A helical surface that mixes leucines with charged and polar side chains poses an awkward chemical problem. A binder has to cover the greasy parts while leaving the neighboring charges either a partner or access to water. Here that surface belongs to a flagellar protein from Symbiobacterium, and the binder is a nanobody. All structures and binding outcomes below come from computation rather than measurement.

The target: MSASALLREMIELTRLQVQRVIQRDHQGLLEGSRQQEALLKALQEAEIDGSPEKMRAIYEELEREKVKLQSLLEAESQRVDFLMRLLLGGPELNSVGYPSTVTKRAGGRMLNKKT

The starting nanobody: QVQLVESGGGLVQAGGSLRLSCAASGSNFSAYFMGWYRQAPGKQREVVATSLRATFAIYADSVKGRFTISRDNDKNTVDLQMNNLKPEDTADYYCRAERATSSYTLYDYWGQGTQVTVSS

Predicted structure:
Amino acid sequence: MSASALLREMIELTRLQVQRVIQRDHQGLLEGSRQQEALLKALQEAEIDGSPEKMRAIYEELEREKVKLQSLLEAESQRVDFLMRLLLGGPELNSVGYPSTVTKRAGGRMLNKKT
Amino acid sequence: QVQLVESGGGLVQAGGSLRLSCAASGSNFSAYFMGWYRQAPGKQREVVATSLRATFAIYADSVKGRFTISRDNDKNTVDLQMNNLKPEDTADYYCRAERATSSYTLYDYWGQGTQVTVSS
């Protein structure tokens, strides 16, 4: 199977994964993660086909879908974390200050401070 | 809209073979991810095999090397060839069609199932 065909399959699978996050279909998300891993392994051995312009367009479409999926997964993770803090936080419901989320850095100190 | 009808189920001796077929009616069959799922009595439904649109196949570990999924976009069919059947393959088998469009509309259809019984 050619690289372009595999990348187009990855785009469609990523769209399905977006819907599975929205529907909170955890079993479907696990299935899709296995499918993504299989596609990535196949892509490593695929023959590059098509023009550089064609390949760039496919890659850009895939990146847009991946960014959307990542944003939804991060939002779902933050929702669960917020709910757990409410359940564990007890009677300080009137407090507005949250503890800052400690971001562990793999390098420099202020790389994530962007506006 | 898609309607799915499975066929080919039945009783087979352990070590035998059986071929399931899923006929799809409706438009745009080639755009769907197709899959075979199964549910044994008292167990949750599980994925058996998935055929992505470009006939890329992904299998559950328990059936790798024994089962083969194939699709024919001209006939609007997806088949599951099951070889070296074992009693633990006994289940209701379901065909599924899934698609999410670029506008994020989800289409998700299931067949009514076909029973496979593998006797020892």
């Amino acid at each position: 199977m050619s690289a372009s065909a595999l990348l187009r399959e990855m785009i469609e699978l990523t769209r399905l994964q977006v819907q599975r996050v929205i529907q909170r279909d955890h079993q479907g998300l696990l299935e899709g993660s296995r499918q993504q891993e299989a596609l990535l392994k196949a892509l490593q051995e695929a023959e590059i086909d098509g023009s550089p312009e064609k390949m760039r367009a496919i890659y850009e479409e895939l990146e847009r879908e991946k960014v959307k999926l990542q944003s939804l997964l991060e939002a779902e993770s933050q929702r669960v974390d917020f709910l757990m803090r409410l359940l564990l936080g007890g009677p300080e419901l009137n407090s507005v200050g949250y503890p800052s989320t400690v971001t562990k850095r793999a390098g420099g100190r202020m790389l994530n401070k962007k506006t | 809209q898609v309607q799915l009808v499975e066929s080919g189920g039945g009783l087979v001796q352990a070590g035998g073979s059986l071929r399931l077929s899923c006929a799809a009616s409706g438009s745009n069959f080639s755009a769907y991810f197709m899959g075979w799922y199964r549910q044994a009595p008292g167990k949750q439904r599980e994925v058996v095999a998935t055929s992505l649109r470009a006939t890329f196949a992904i299998y559950a570990d328990s059936v790798k090397g024994r089962f083969t999924i194939s699709r024919d976009n001209d006939k609007n069919t997806v088949d599951l060839q099951m070889n070296n059947l074992k009693p633990e393959d006994t289940a209701d088998y379901y065909c599924r069609a899934e698609r999410a469009t670029s506008s994020y509309t989800l289409y998700d259809y299931w067949g009514q199932g076909t029973q496979v019984t593998v006797s020892s």

Residues are numbered sequentially along each chain, without an antibody numbering scheme. In the starting model, the nanobody's CDR1 and CDR2 sit over the target's E9, L13 and L39, its CDR3 runs past R15, L16 and Q19, and its framework meets E31 and R34. Each variant puts mutations into the best nanobody so far, the template, and is compared with it.

True or false: R96H+A100G would cost the nanobody some binding. True, binding is predicted to fall, and the template stays. In CDR3, R96 only grazes the target's E31, while A100 rests on the target's R15 and L16. Glycine removes that methyl group and may loosen the loop, but the variant has no reliable modelled pose, so neither mutation can be singled out.

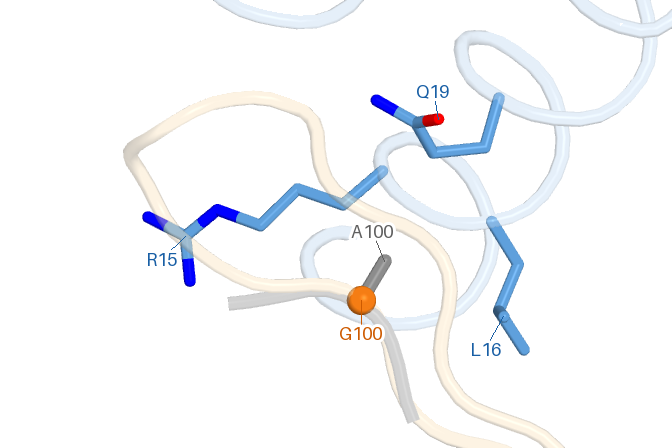
A100G near the target's R15, L16 and Q19, with the variant laid onto the earlier pose, the old side chain gray, the new one orange and target residues blue. Each close-up shows one of several predicted models, with close polar atoms joined by dashes; the text goes by what most predictions agree on, which may be fewer bonds.

Would ordering L52K+S102W get us a better binder? No, a worse one is predicted, so we keep the template. L52 in CDR2 lies against the target's E9 and L39. Lysine still touches E9 and forms a salt bridge with the target's E12, but leaves L39. Position 102 in CDR3 only brushes the target's R15, as serine or tryptophan. The new charge pair may be poor payment for a hydrophobic contact, though the tryptophan could also matter.

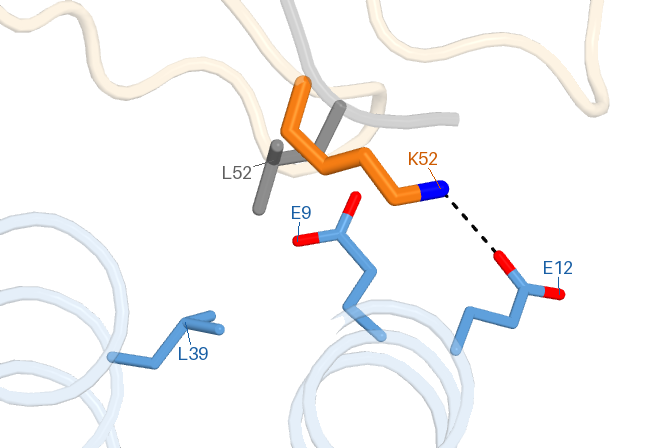
L52K beside the target's E9, E12 and L39.

In short, what should L52E+Y104G do to binding? It is expected to enhance it, and this variant becomes the template. The contacts hardly explain why. E52 gives up the target's L39 and puts a negative charge near its E9. In CDR3, glycine drops the tyrosine's packing against the target's V18 and K68 and its hydrogen bond to E65, keeping just the backbone bond to Q19. With both mutations made together, one could be hiding the other's cost.

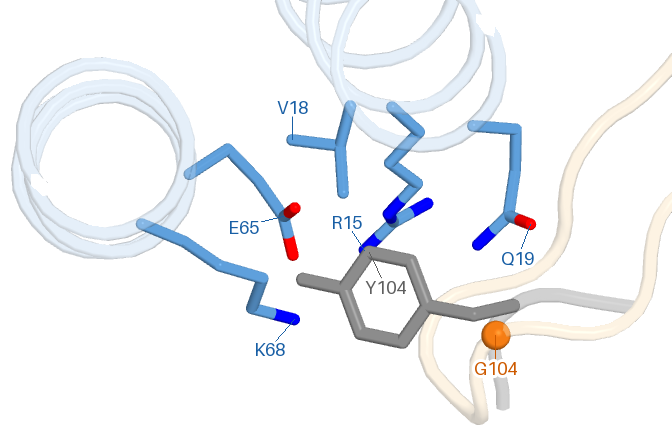
Y104G with the target's R15, V18, Q19, E65 and K68.

Is it true that S102R would weaken binding? No, predicted binding is retained at about the same level, and the template is unchanged. The serine now rests against the target's R15. Arginine keeps that contact and reaches the target's E61 for a salt bridge, but it also brings its positive charge close to R15. Attraction and repulsion may roughly cancel.

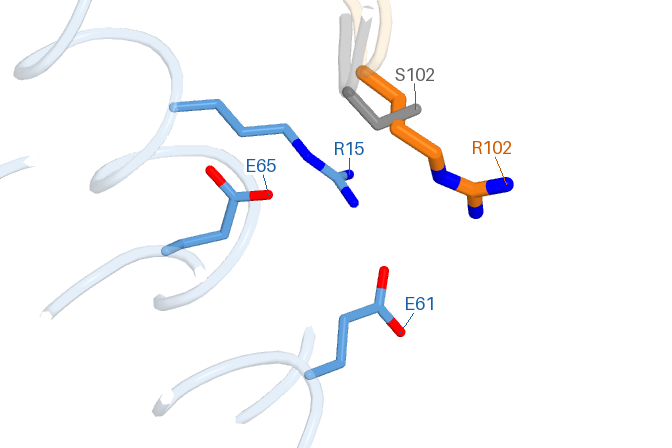
S102R among the target's R15, E61 and E65.

Would E52L be a better binder to order? Yes, it is predicted to be better, and it takes over as the template. Restoring leucine removes the like charge beside the target's E9 and recovers the packing against L39, which probably explains the gain. The nanobody now differs from the start only by Y104G, so the glycine earns the credit for the earlier improvement. Perhaps it lets CDR3 settle more comfortably against the helix.

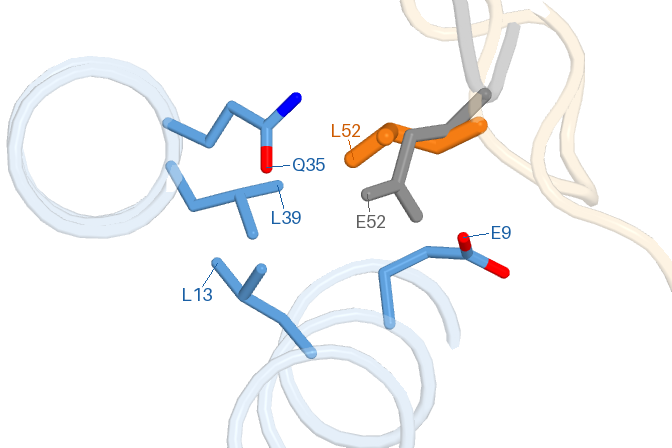
E52L with the target's E9, L13, Q35 and L39.

What is the expected effect of S102R now that leucine is back? Essentially none, so the serine stays. Arginine again pairs with the target's E61 while crowding R15, and this time it also gives up a backbone hydrogen bond to the target's K68. In both backgrounds, the extra salt bridge brings no net predicted gain.

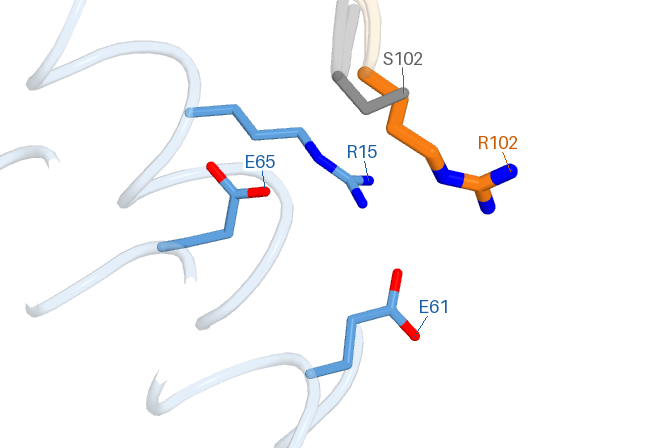
S102R in the L52 background, near the target's R15, E61 and E65.

True or false: A54M+F56I+S103D would give up some binding. False, it gains predicted binding, and all three mutations go into the template. In CDR2, A54 touches only the target's M1, whereas methionine stretches across M1, A5, L6 and E9. Meanwhile, isoleucine at 56 keeps M1 but gives up the phenylalanine's contacts with the target's L6, A38, L39 and A42. Position 103 in CDR3 has no lasting contact either way. The flexible methionine may fit the start of the helix well, but no variant separates the three.

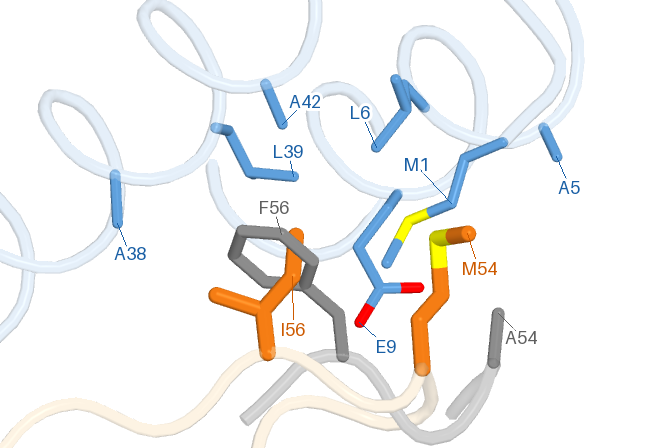
F56I and A54M with the target's M1, A5, L6, E9, A38, L39 and A42.

Would we do better by ordering F33S+L52I+S102A? No, the model predicts a worse binder, and the template stands. F33 in CDR1 covers the target's E9, E12, L13 and L16, while serine scarcely reaches L16. Isoleucine at 52 keeps the target's Q35 but trades E9 and L39 for L13, and A102 swaps packing on R15 for a backbone bond to K68. The nanobody's R53 also switches its salt bridge from E9 to E12. Losing the ring is a plausible cause among several.

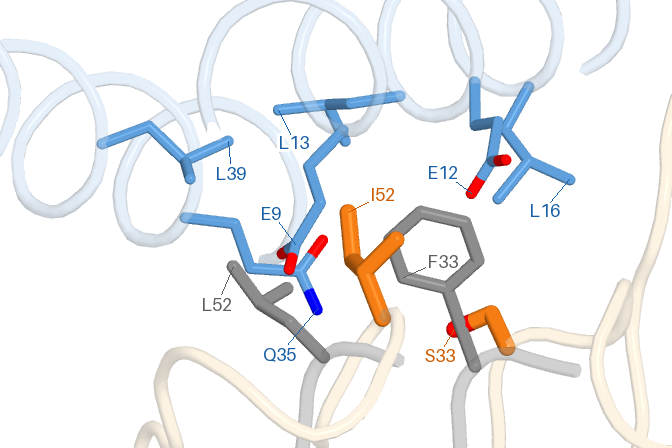
L52I and F33S with the target's E9, E12, L13, L16, Q35 and L39.

Briefly, how should T55D+R96Q+S102A affect binding? Little effect is expected, and none of these is carried forward. Position 55 in CDR2 just skims the target's M1 before and after, and alanine at 102 rests on R15 as serine does. Glutamine loses the salt bridge that R96 makes with the target's D25 in this template. The pose shifts, and the hydrogen bond to the target's E31 passes from the nanobody's Y37 to T50. The D25 bridge seems dispensable, at least in this combination.

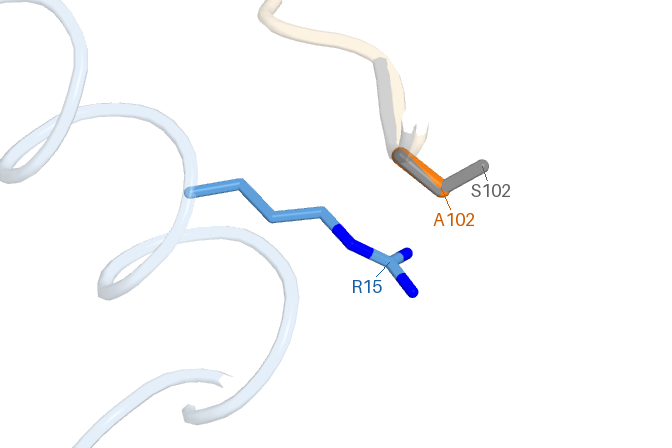
S102A next to the target's R15.

Is it true that F33A+T55G would lose binding? Yes, a loss is predicted, so the template holds. Alanine leaves only a faint touch on the target's L16 where the ring spanned E9, E12, L13 and L16. Glycine at 55 gives up very little contact, though it could make CDR2 floppier. Both variants that shrink F33 fare worse, which suggests that the target's leucines need covering.

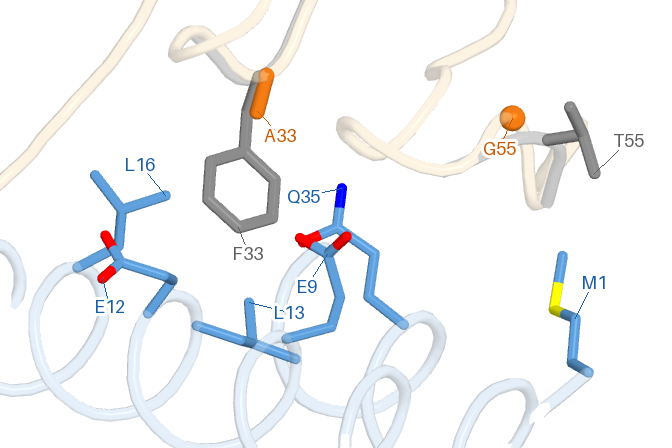
F33A and T55G with the target's M1, E9, E12, L13, L16 and Q35.

Would an order for Y59S+L106M bring a better binder? No, an equivalent one is predicted, and we stay with the template. Y59, at the end of CDR2, hardly meets the target's R34, so serine has little to lose. In CDR3, methionine at 106 keeps the target's Q19 and exchanges Q23 for L16. That looks like an even trade between hydrophobic side chains of similar size.

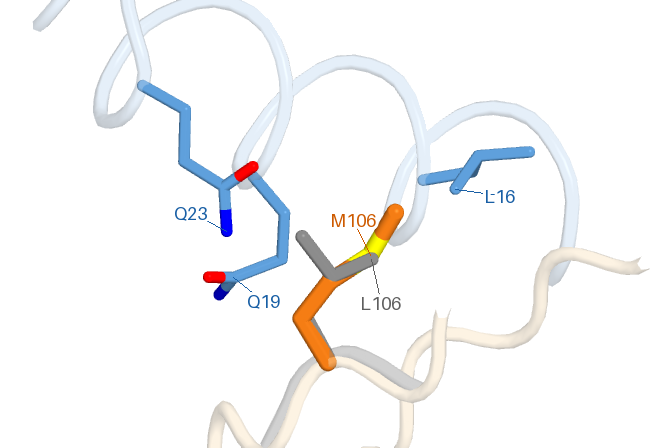
L106M along the target's L16, Q19 and Q23.

What is the short answer for L52F+I58D? Binding is expected to diminish sharply, and the template is kept. Phenylalanine at 52 holds on to the target's Q35 and L39 but loses E9. Nearby in CDR2, I58 lies across the target's R34, Q35 and A38, and aspartate replaces all that packing with a salt bridge to R34. An ill-fitting ring, a charge that is costly to strip of water, or both could be responsible.

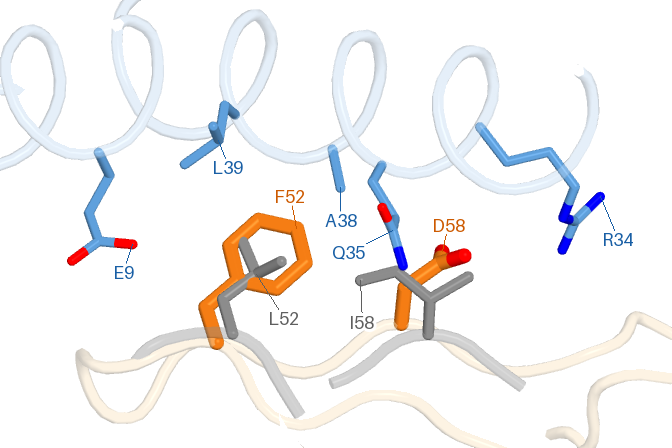
L52F and I58D with the target's E9, R34, Q35, A38 and L39.

True or false: F33Y would cost some binding. True, predicted binding drops, and phenylalanine stays. Tyrosine still lies on the target's L13 and L16, and it adds hydrogen bonds to the E9 side chain and the backbone of E9 and L13. However, the ring's packing against E9 and E12 disappears, as does the contact between the nanobody's L52 and E9. The hydroxyl probably disturbs a snug fit by more than its bonds repay.

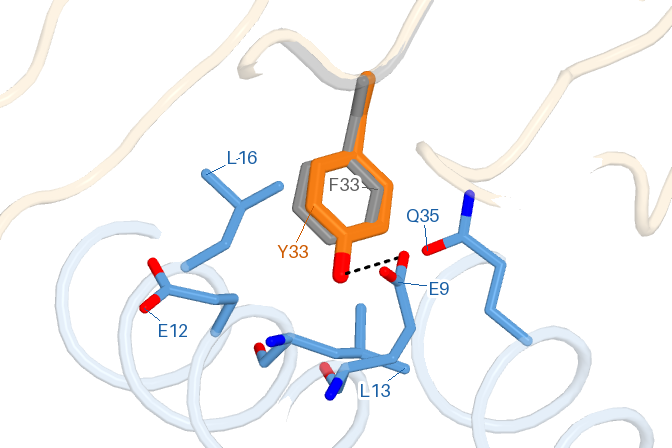
F33Y with the target's E9, E12, L13, L16 and Q35.

Would ordering L52Y improve on what we have? No, it is predicted to be a much worse binder, leaving the template in place. Tyrosine touches the target's E9 and L39 but loses Q35. The damage spreads: the nanobody's R53 loses its salt bridge to E9, M54 leaves M1, and framework R45 drops its backbone bond to Q27. This mutation comes alone, and the likely reading is that the ring is too bulky for leucine's space.

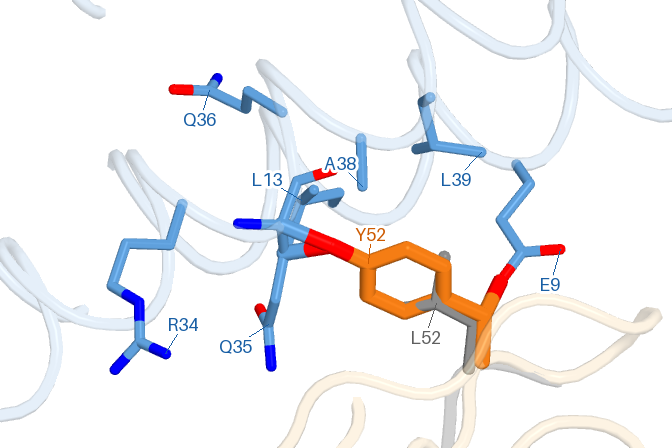
L52Y with the target's E9, L13, R34, Q35, Q36, A38 and L39.

What would L52I+Y59R+E98D do? It is expected to reduce binding, so it is not adopted. Isoleucine keeps the target's Q35 and L39 but loses E9, as does the neighboring F33 on the nanobody. R59 finds no stable partner. In CDR3, aspartate preserves E98's contact with the target's L16 and salt bridge to R20, while escaping the like charges of D25 and E31. Suspicion falls on the branched shape of isoleucine, though this variant cannot isolate it.

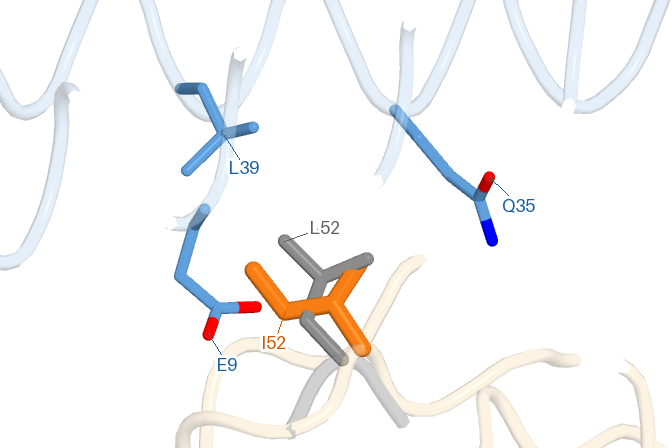
L52I with the target's E9, Q35 and L39.

Is it true that L52S+Y59S+L106I would weaken binding? Yes, the predicted loss is large, and the template remains. Serine at 52 replaces packing against the target's E9, Q35 and L39 with a hydrogen bond to E9. I106 keeps the target's Q19 but not Q23, and the nanobody's G104 loses its backbone bond to Q19. S59 has no lasting contact and was tolerated alongside L106M. The space left empty at 52 is the likeliest cause, with L106I possibly contributing.

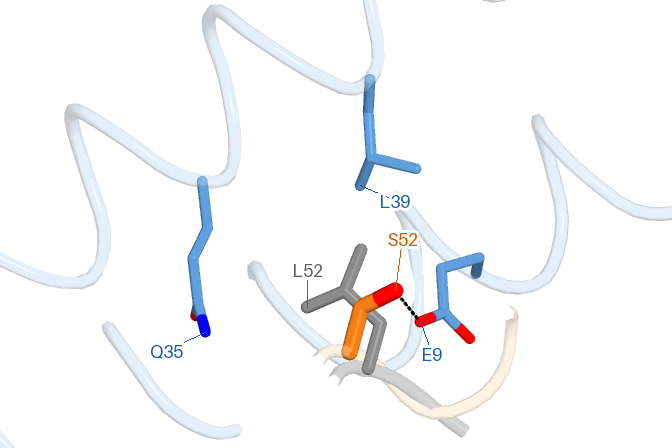
L52S with the target's E9, Q35 and L39.

The best design overall is therefore the starting nanobody with A54M+F56I+S103D+Y104G. It is predicted to bind far better than the start, and its interface is modelled with confidence.

Its sequence: QVQLVESGGGLVQAGGSLRLSCAASGSNFSAYFMGWYRQAPGKQREVVATSLRMTIAIYADSVKGRFTISRDNDKNTVDLQMNNLKPEDTADYYCRAERATSDGTLYDYWGQGTQVTVSS

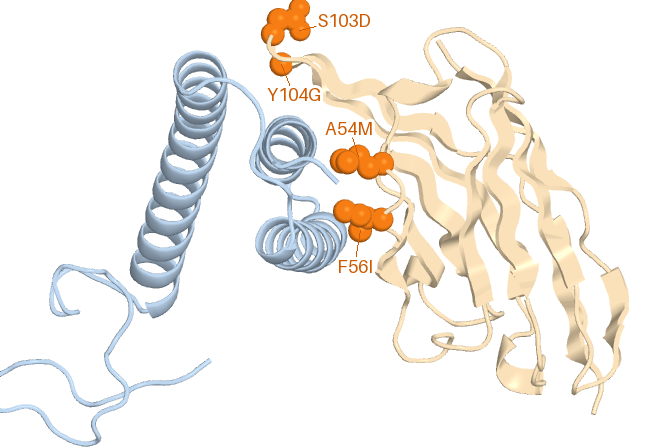
The final complex, with the target pale blue, the nanobody pale orange and the side chains that differ from the start as orange spheres.

For this target, the predictions favor well-fitted hydrophobic side chains at the center of the interface. They want phenylalanine at the nanobody's position 33, over the target's L13 and L16, and leucine at 52, between the target's E9, Q35 and L39. Around that core, the best model has M54 along the start of the target's first helix, adopted together with I56 and D103, and I58 across the target's R34, Q35 and A38. Salt bridges from the nanobody's R53 to E9 and from its E98 to R20 flank the core.

In CDR3, glycine is favored over tyrosine at 104, where the backbone bonds to the target's Q19. Positions 55, 59 and 102 look more forgiving, and methionine appears acceptable at 106. The predictions argue against shrinking F33 or giving it a hydroxyl, and against a ring, a charge or a small polar residue at 52. More broadly, they discourage trading close packing for a new salt bridge or hydrogen bond, however inviting the target's charges look.